Substitutions in a minibinder against a YkvA family protein

The target is a YkvA family protein from Oceanospirillum, possibly a single domain of it: MPDLTFGGLVSKLRSIPGMKTVTEKAALLYAVFEDEDTHKWVKAAIVAALVYLINPADAVPDFIPGAGYGDDVAVLLAALGTIKAYIESHHHDRAKEILNKL

The starting binder is: SLNEVKEILKFMAIRMIEKLIKEYEEEGDEEYAEKLKEILRKLKNNEGDMVKLAFEVVEIAKEKDEEEEEEKEEEKEEEENQ

Every structure and binding effect described here is predicted by computation, not measured.

1. Binder E4 lies against target I16, and binder L43 grazes target V51. Does E4Y with L43I improve predicted binding? No, predicted binding stays about the same. Y4 still meets target I16 and I43 sits more firmly against target V51, to no evident benefit. The starting binder remains the template, the best design so far, on which each mutant is built.

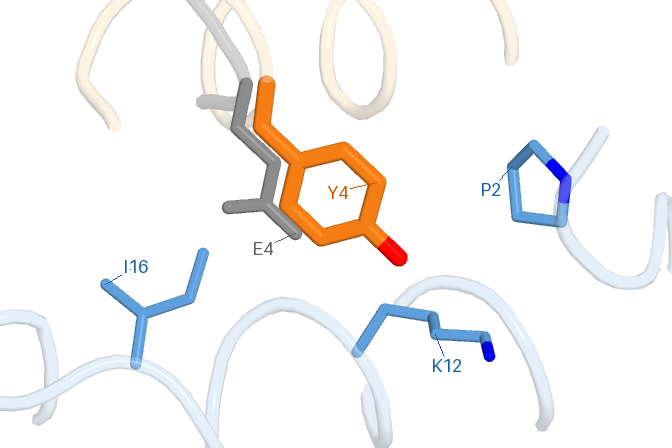
E4Y beside target P2, K12 and I16, with the old side chain gray, the new one orange and target residues blue. In every panel, a dashed line is a polar contact in that particular model; only those that persist from model to model count as bonds in the text.

2. Binder A54 nestles against target A48 and V51, and binder K62 against target W41. Would A54E with K62L be expected to raise or lower binding? Lower it, most likely. E54 trades target V51 for Y52, and L62 leaves W41. A carboxylate in a nonpolar spot may be costly, as may the lost tryptophan contact. The template stays.

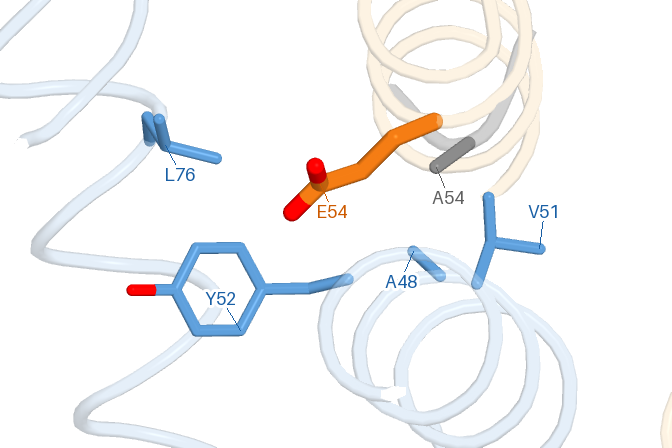
A54E near target A48, V51, Y52 and L76, with the old binder overlaid on the new pose.

3. Binder M12 reaches target F6, L9, V10 and L13, while binder Y24 touches target K40. Could M12H with Y24F weaken the modelled interaction? Yes, it likely does, so neither is kept. F24 retains the contact with K40. H12 hydrogen-bonds to the target backbone at L4 and T5 but loses V10 and L13, suggesting that polar bonds poorly replace nonpolar packing here.

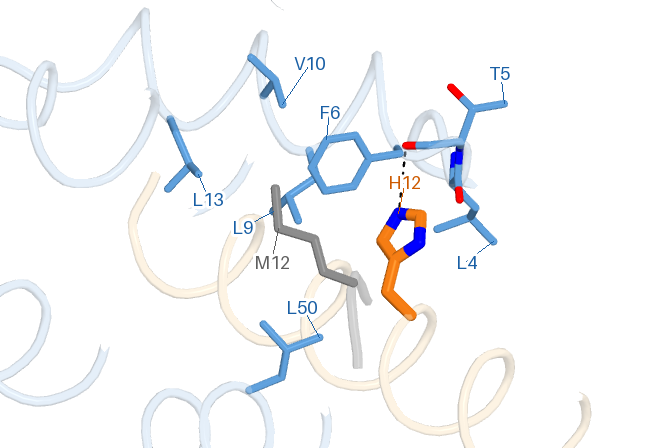
M12H among target L4, T5, F6, L9, V10, L13 and L50.

4. Binder E4 touches target I16, and binder F11 target L9. Is the E4K, F11V mutant expected to keep, gain or lose binding? It is likely to keep it. Both contacts survive, so neither the negative charge nor the aromatic ring seems essential. The template is unchanged.

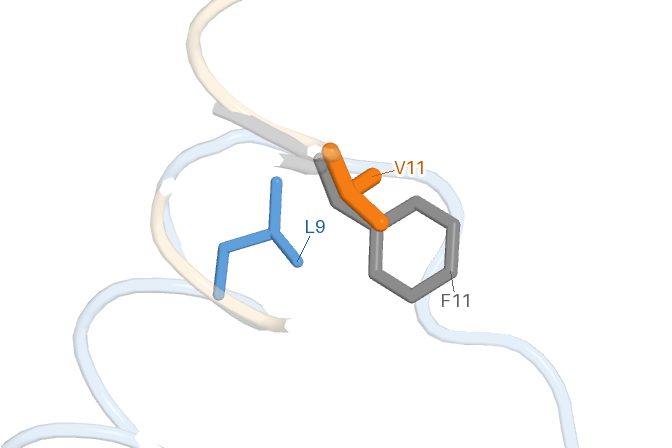
F11V next to target L9.

5. Binder E4 meets target I16, and binder V51 meets target Y52. If we make E4L and V51G, do we lose predicted affinity? No, predicted affinity holds, though the template is not displaced. L4 stays on I16, while G51 only brushes target Y52, A59 and P61. The valine apparently contributes little.

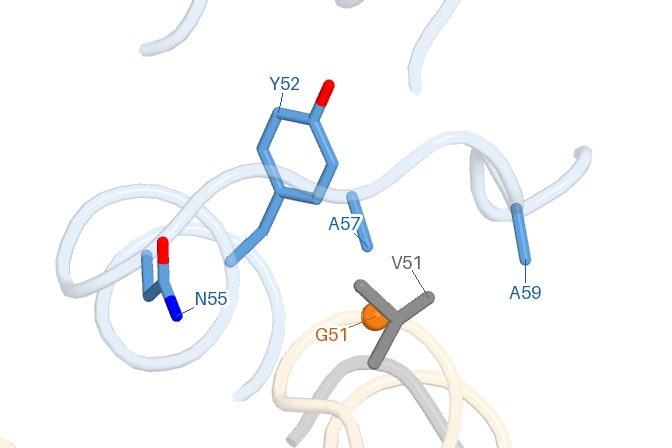
V51G near target Y52, N55, A57 and A59.

6. Binder A13 faces target L50, and binder A61 target K40 and W41. Does A13L with A61Y make computed binding stronger? No, it is predicted to be far weaker, and the pair is dropped. L13 shifts to target V47 and V51, and Y61 exchanges target W41 for A44. Binder I17 loses target V47, and binder R15 its backbone hydrogen bond. Either larger side chain could be wedging a close fit apart.

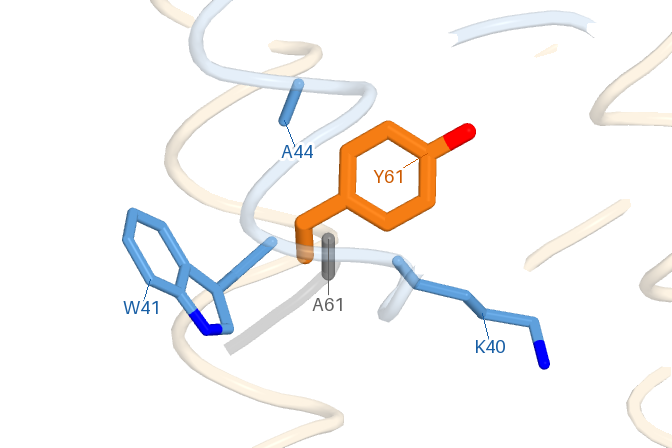
A61Y beside target K40, W41 and A44.

7. Binder L2 skims target D72, and binder F11 rests on target L9. Relative to the template, would L2F with F11H be expected to raise or lower binding? Neither; predicted binding is about the same, so the template stands. F2 finds no lasting partner and H11 keeps L9. Both positions seem peripheral enough to tolerate change.

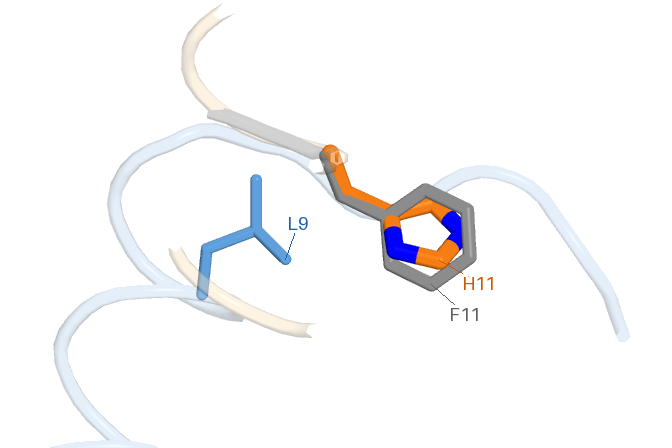
F11H next to target L9.

8. Binder E4 contacts target I16, while binder F55 has no consistent partner. Could E4K with F55D weaken the predicted interaction? Unlikely; it should stay similar. K4 only grazes I16 and D55 remains unengaged, which may explain why the new charges matter little. Neither is carried forward.

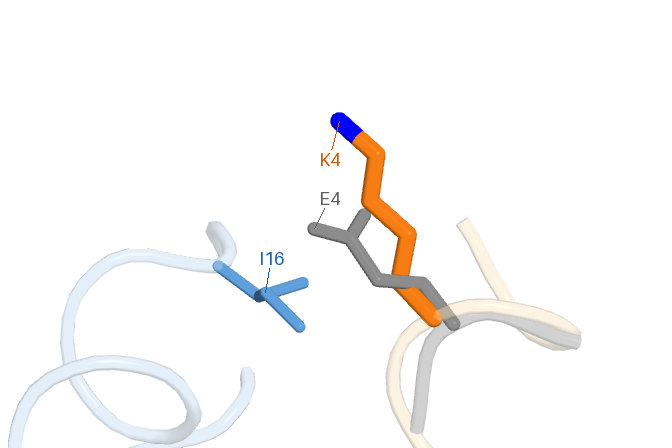
E4K beside target I16.

9. Binder M12 sits among target F6, L9, V10 and L13, and binder E23 forms salt bridges with target K40 and K43. Is the M12A, E23V mutant expected to keep, gain or lose binding? It is predicted to lose binding, and is set aside. A12 reaches only F6, and V23 makes no lasting contact. Nonpolar packing and charge pairing disappear together, so either could be responsible.

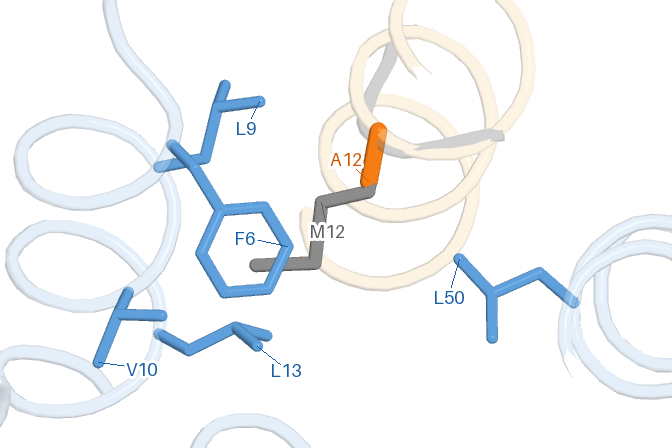
M12A among target F6, L9, V10, L13 and L50.

10. Binder R15 hydrogen-bonds to the backbone of target L4, and binder M50 touches target N55. If we make R15L and M50I, does computed affinity fall? No, it is predicted to hold. L15 lies against target T5 and L9, and I50 against target V51. The new packing may offset the missing hydrogen bond. The template stays.

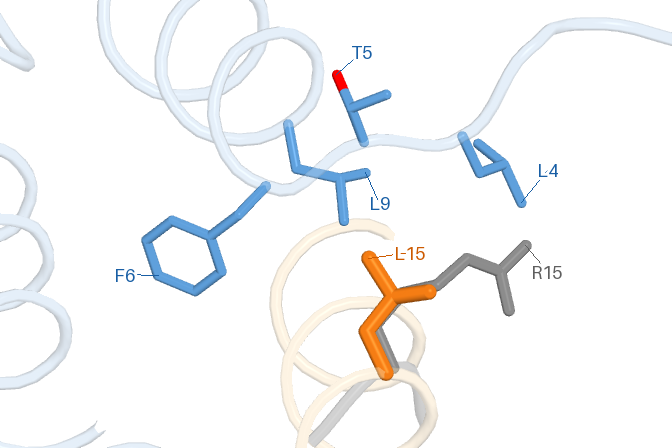
R15L near target L4, T5, F6 and L9.

11. Binder L43 brushes target V51, and binder A54 fits against target A48 and V51. Does L43M with A54R improve modelled binding? No, the mutant is predicted to bind worse and is discarded. M43 settles on target V51, and R54 adds target Y52. Mutants with either charge at 54 have now lost ground, hinting that the site prefers something small and nonpolar, although neither substitution comes alone.

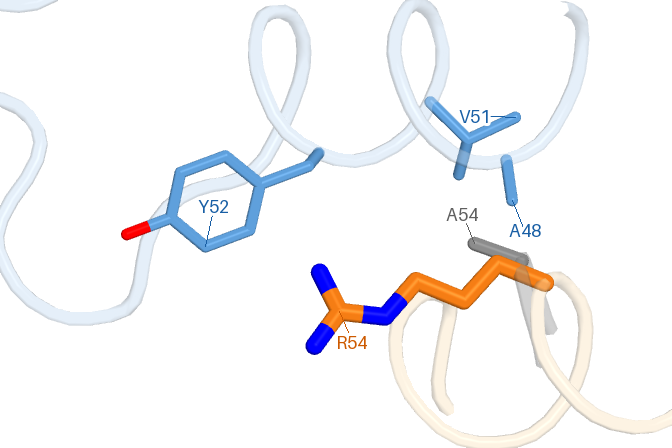
A54R against target A48, V51 and Y52.

12. Binder M16 is surrounded by target F6, Y30, F33, I46, V47 and L50, while binder F55 has no regular contact. Would M16L with F55I be expected to raise or lower binding? Raise it, most likely, and this mutant becomes the template. L16 keeps those neighbors except I46, I55 stays unengaged, and binder R15 gains a hydrogen bond to the backbone of target P2. Leucine, less flexible than methionine, may fill the hydrophobic pocket at lower entropic cost, but its share of the gain is not isolated.

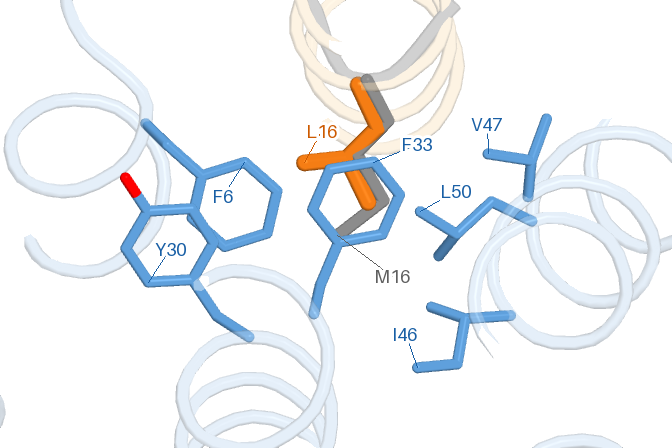
M16L among target F6, Y30, F33, I46, V47 and L50.

13. Binder M12 touches target F6, L9, V10 and L13, and binder M50 now meets target V51 and N55. Could M12W with M50S weaken the computed interaction? Yes, it likely does, and the template is retained. W12 reaches target A26, Y30 and L50 but gives up V10 and L13, while S50 keeps only N55. Binder L16 loses target Y30, perhaps crowded by the indole. As with histidine and alanine, the replacement seems to fit less well than methionine.

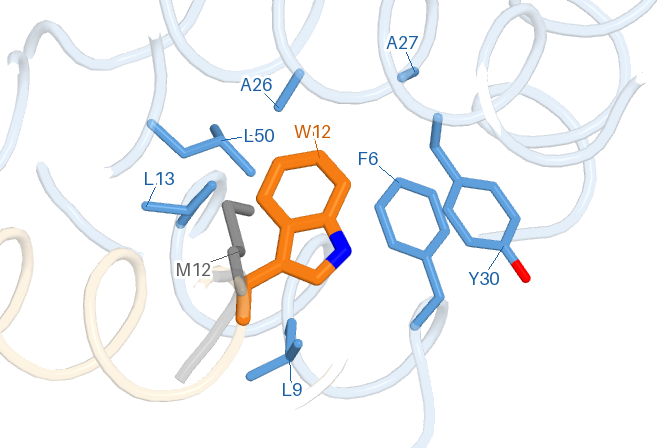
M12W among target F6, L9, L13, A26, A27, Y30 and L50.

14. Binder E4 lies on target I16, and binder K6 now just skims target L53 and I54. Is the E4N, K6E mutant expected to keep, gain or lose binding? It is likely to keep it, leaving the template in place. N4 lets go of I16, and E6 rests against I54. This end of the first helix appears indifferent to charge.

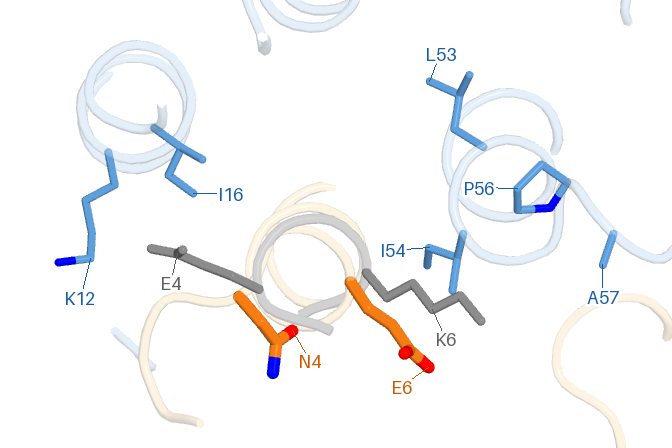
K6E and E4N near target K12, I16, L53, I54, P56 and A57.

15. Binder R15 hydrogen-bonds to the target backbone at P2 and L4, and binder L20 touches target K40, K43 and A44. If we make R15V and L20W, are we expected to lose affinity? Yes, predicted affinity falls sharply, and both are dropped. V15 touches target F6 in place of those bonds, W20 swaps target K43 for F33, and binder E23 loses packing against K43. The earlier tolerance of R15L casts suspicion on the bulky tryptophan, though valine's low helix propensity could also contribute.

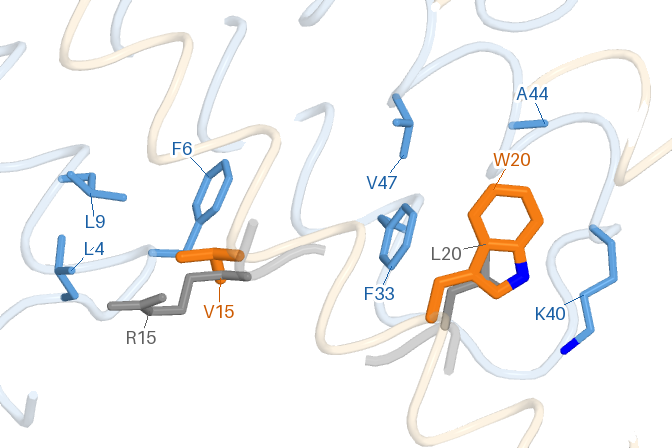
L20W and R15V near target L4, F6, L9, F33, K40, A44 and V47.

16. Binder I17 contacts target V47, while D49, in a binder loop, has no stable partner. Does I17L with D49P make modelled binding stronger? Yes, predicted binding goes up, and this is the new template. L17 keeps V47, P49 meets target D58, and binder R15 adds a hydrogen bond to the backbone of target M1. Proline may stiffen the loop and remove a negative charge near D58, while leucine suits a helix better than isoleucine. Either could account for the gain.

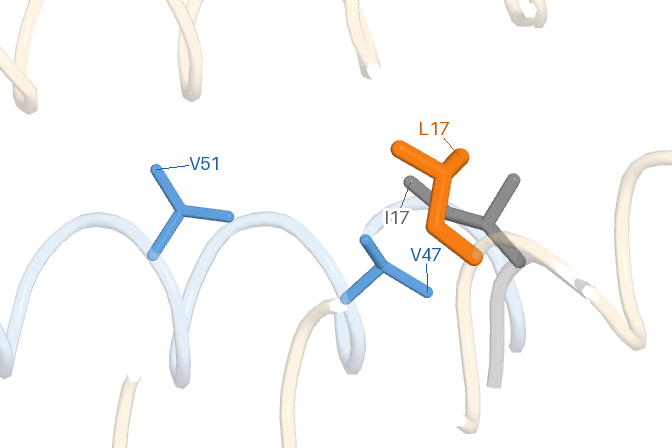
I17L beside target V47 and V51.

17. Binder K19 lies along target F33, and binder L43 grazes target V51 and I54. Would K19N with L43Y be expected to raise or lower binding? Lower it, most likely, so the template stays. N19 keeps F33 and Y43 presses on V51, but binder A13 loses target V51 and binder L17 loses target V47. Tyrosine may crowd these neighbors, or asparagine may destabilize the helix.

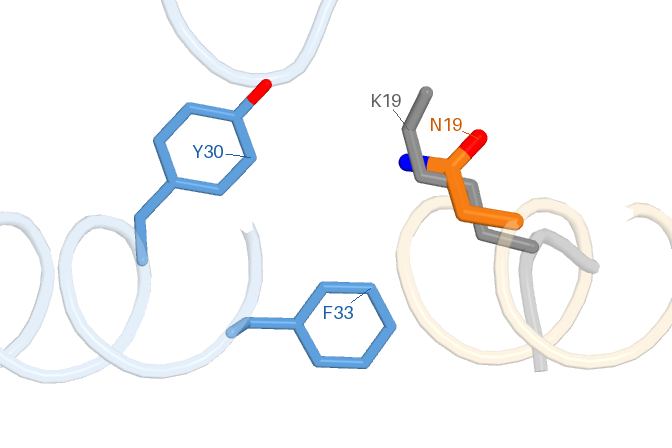
K19N near target Y30 and F33.

18. Binder E27 forms a salt bridge with target K40, and G48 in the binder loop makes no sustained contact. Could E27D with G48A weaken the predicted interaction? Unlikely; it should stay similar. D27 preserves the bridge, suggesting that the shorter acid suffices, and A48 remains clear of the target. Neither is adopted.

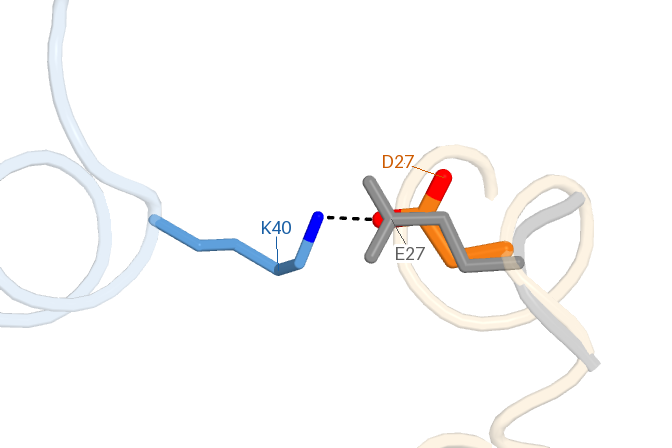
E27D beside target K40.

The best design overall is mutant 16, carrying M16L, I17L, D49P and F55I, with a confidently modelled interface and far better predicted binding than the start: SLNEVKEILKFMAIRLLEKLIKEYEEEGDEEYAEKLKEILRKLKNNEGPMVKLAIEVVEIAKEKDEEEEEEKEEEKEEEENQ

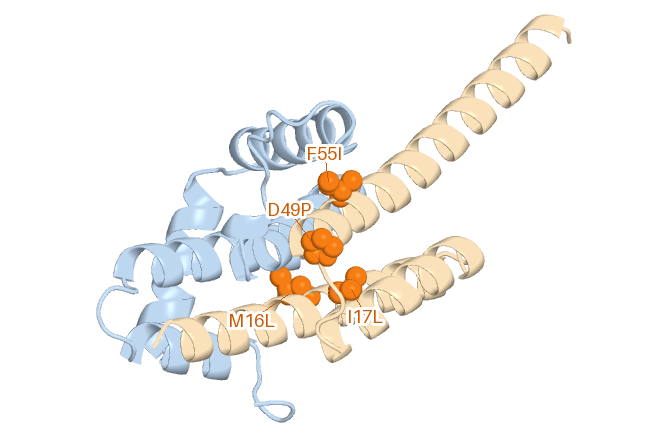
The whole final complex, with the target pale blue, the binder pale orange and side chains that differ from the start as orange spheres.

What does this target want from a binder? The predictions favor medium-sized hydrophobic side chains along the first helix: methionine at 12 against target F6, L9, V10 and L13, leucine at 16 against target F6, Y30, F33 and L50, and leucines at 17 and 20 toward target V47 and A44. Acids at binder 23 and 27 pair with target K43 and K40, and binder R15 holds the target's N-terminal backbone, though leucine there is tolerated in one mutant. The favored loop has proline at 49 beside target D58. In the final model, binder I55 also reaches target D72, V73 and L76, while binder 61 and 62 rest on target W41.

Binder positions 2, 4, 6 and 11 appear permissive. Because substitutions come in pairs, the cautions are inferences, but the predictions favor keeping alanine at binder 13, 54 and 61, and avoiding charge at 54, large rings at 20 and 43, and smaller, polar or bulkier replacements for the binder's M12.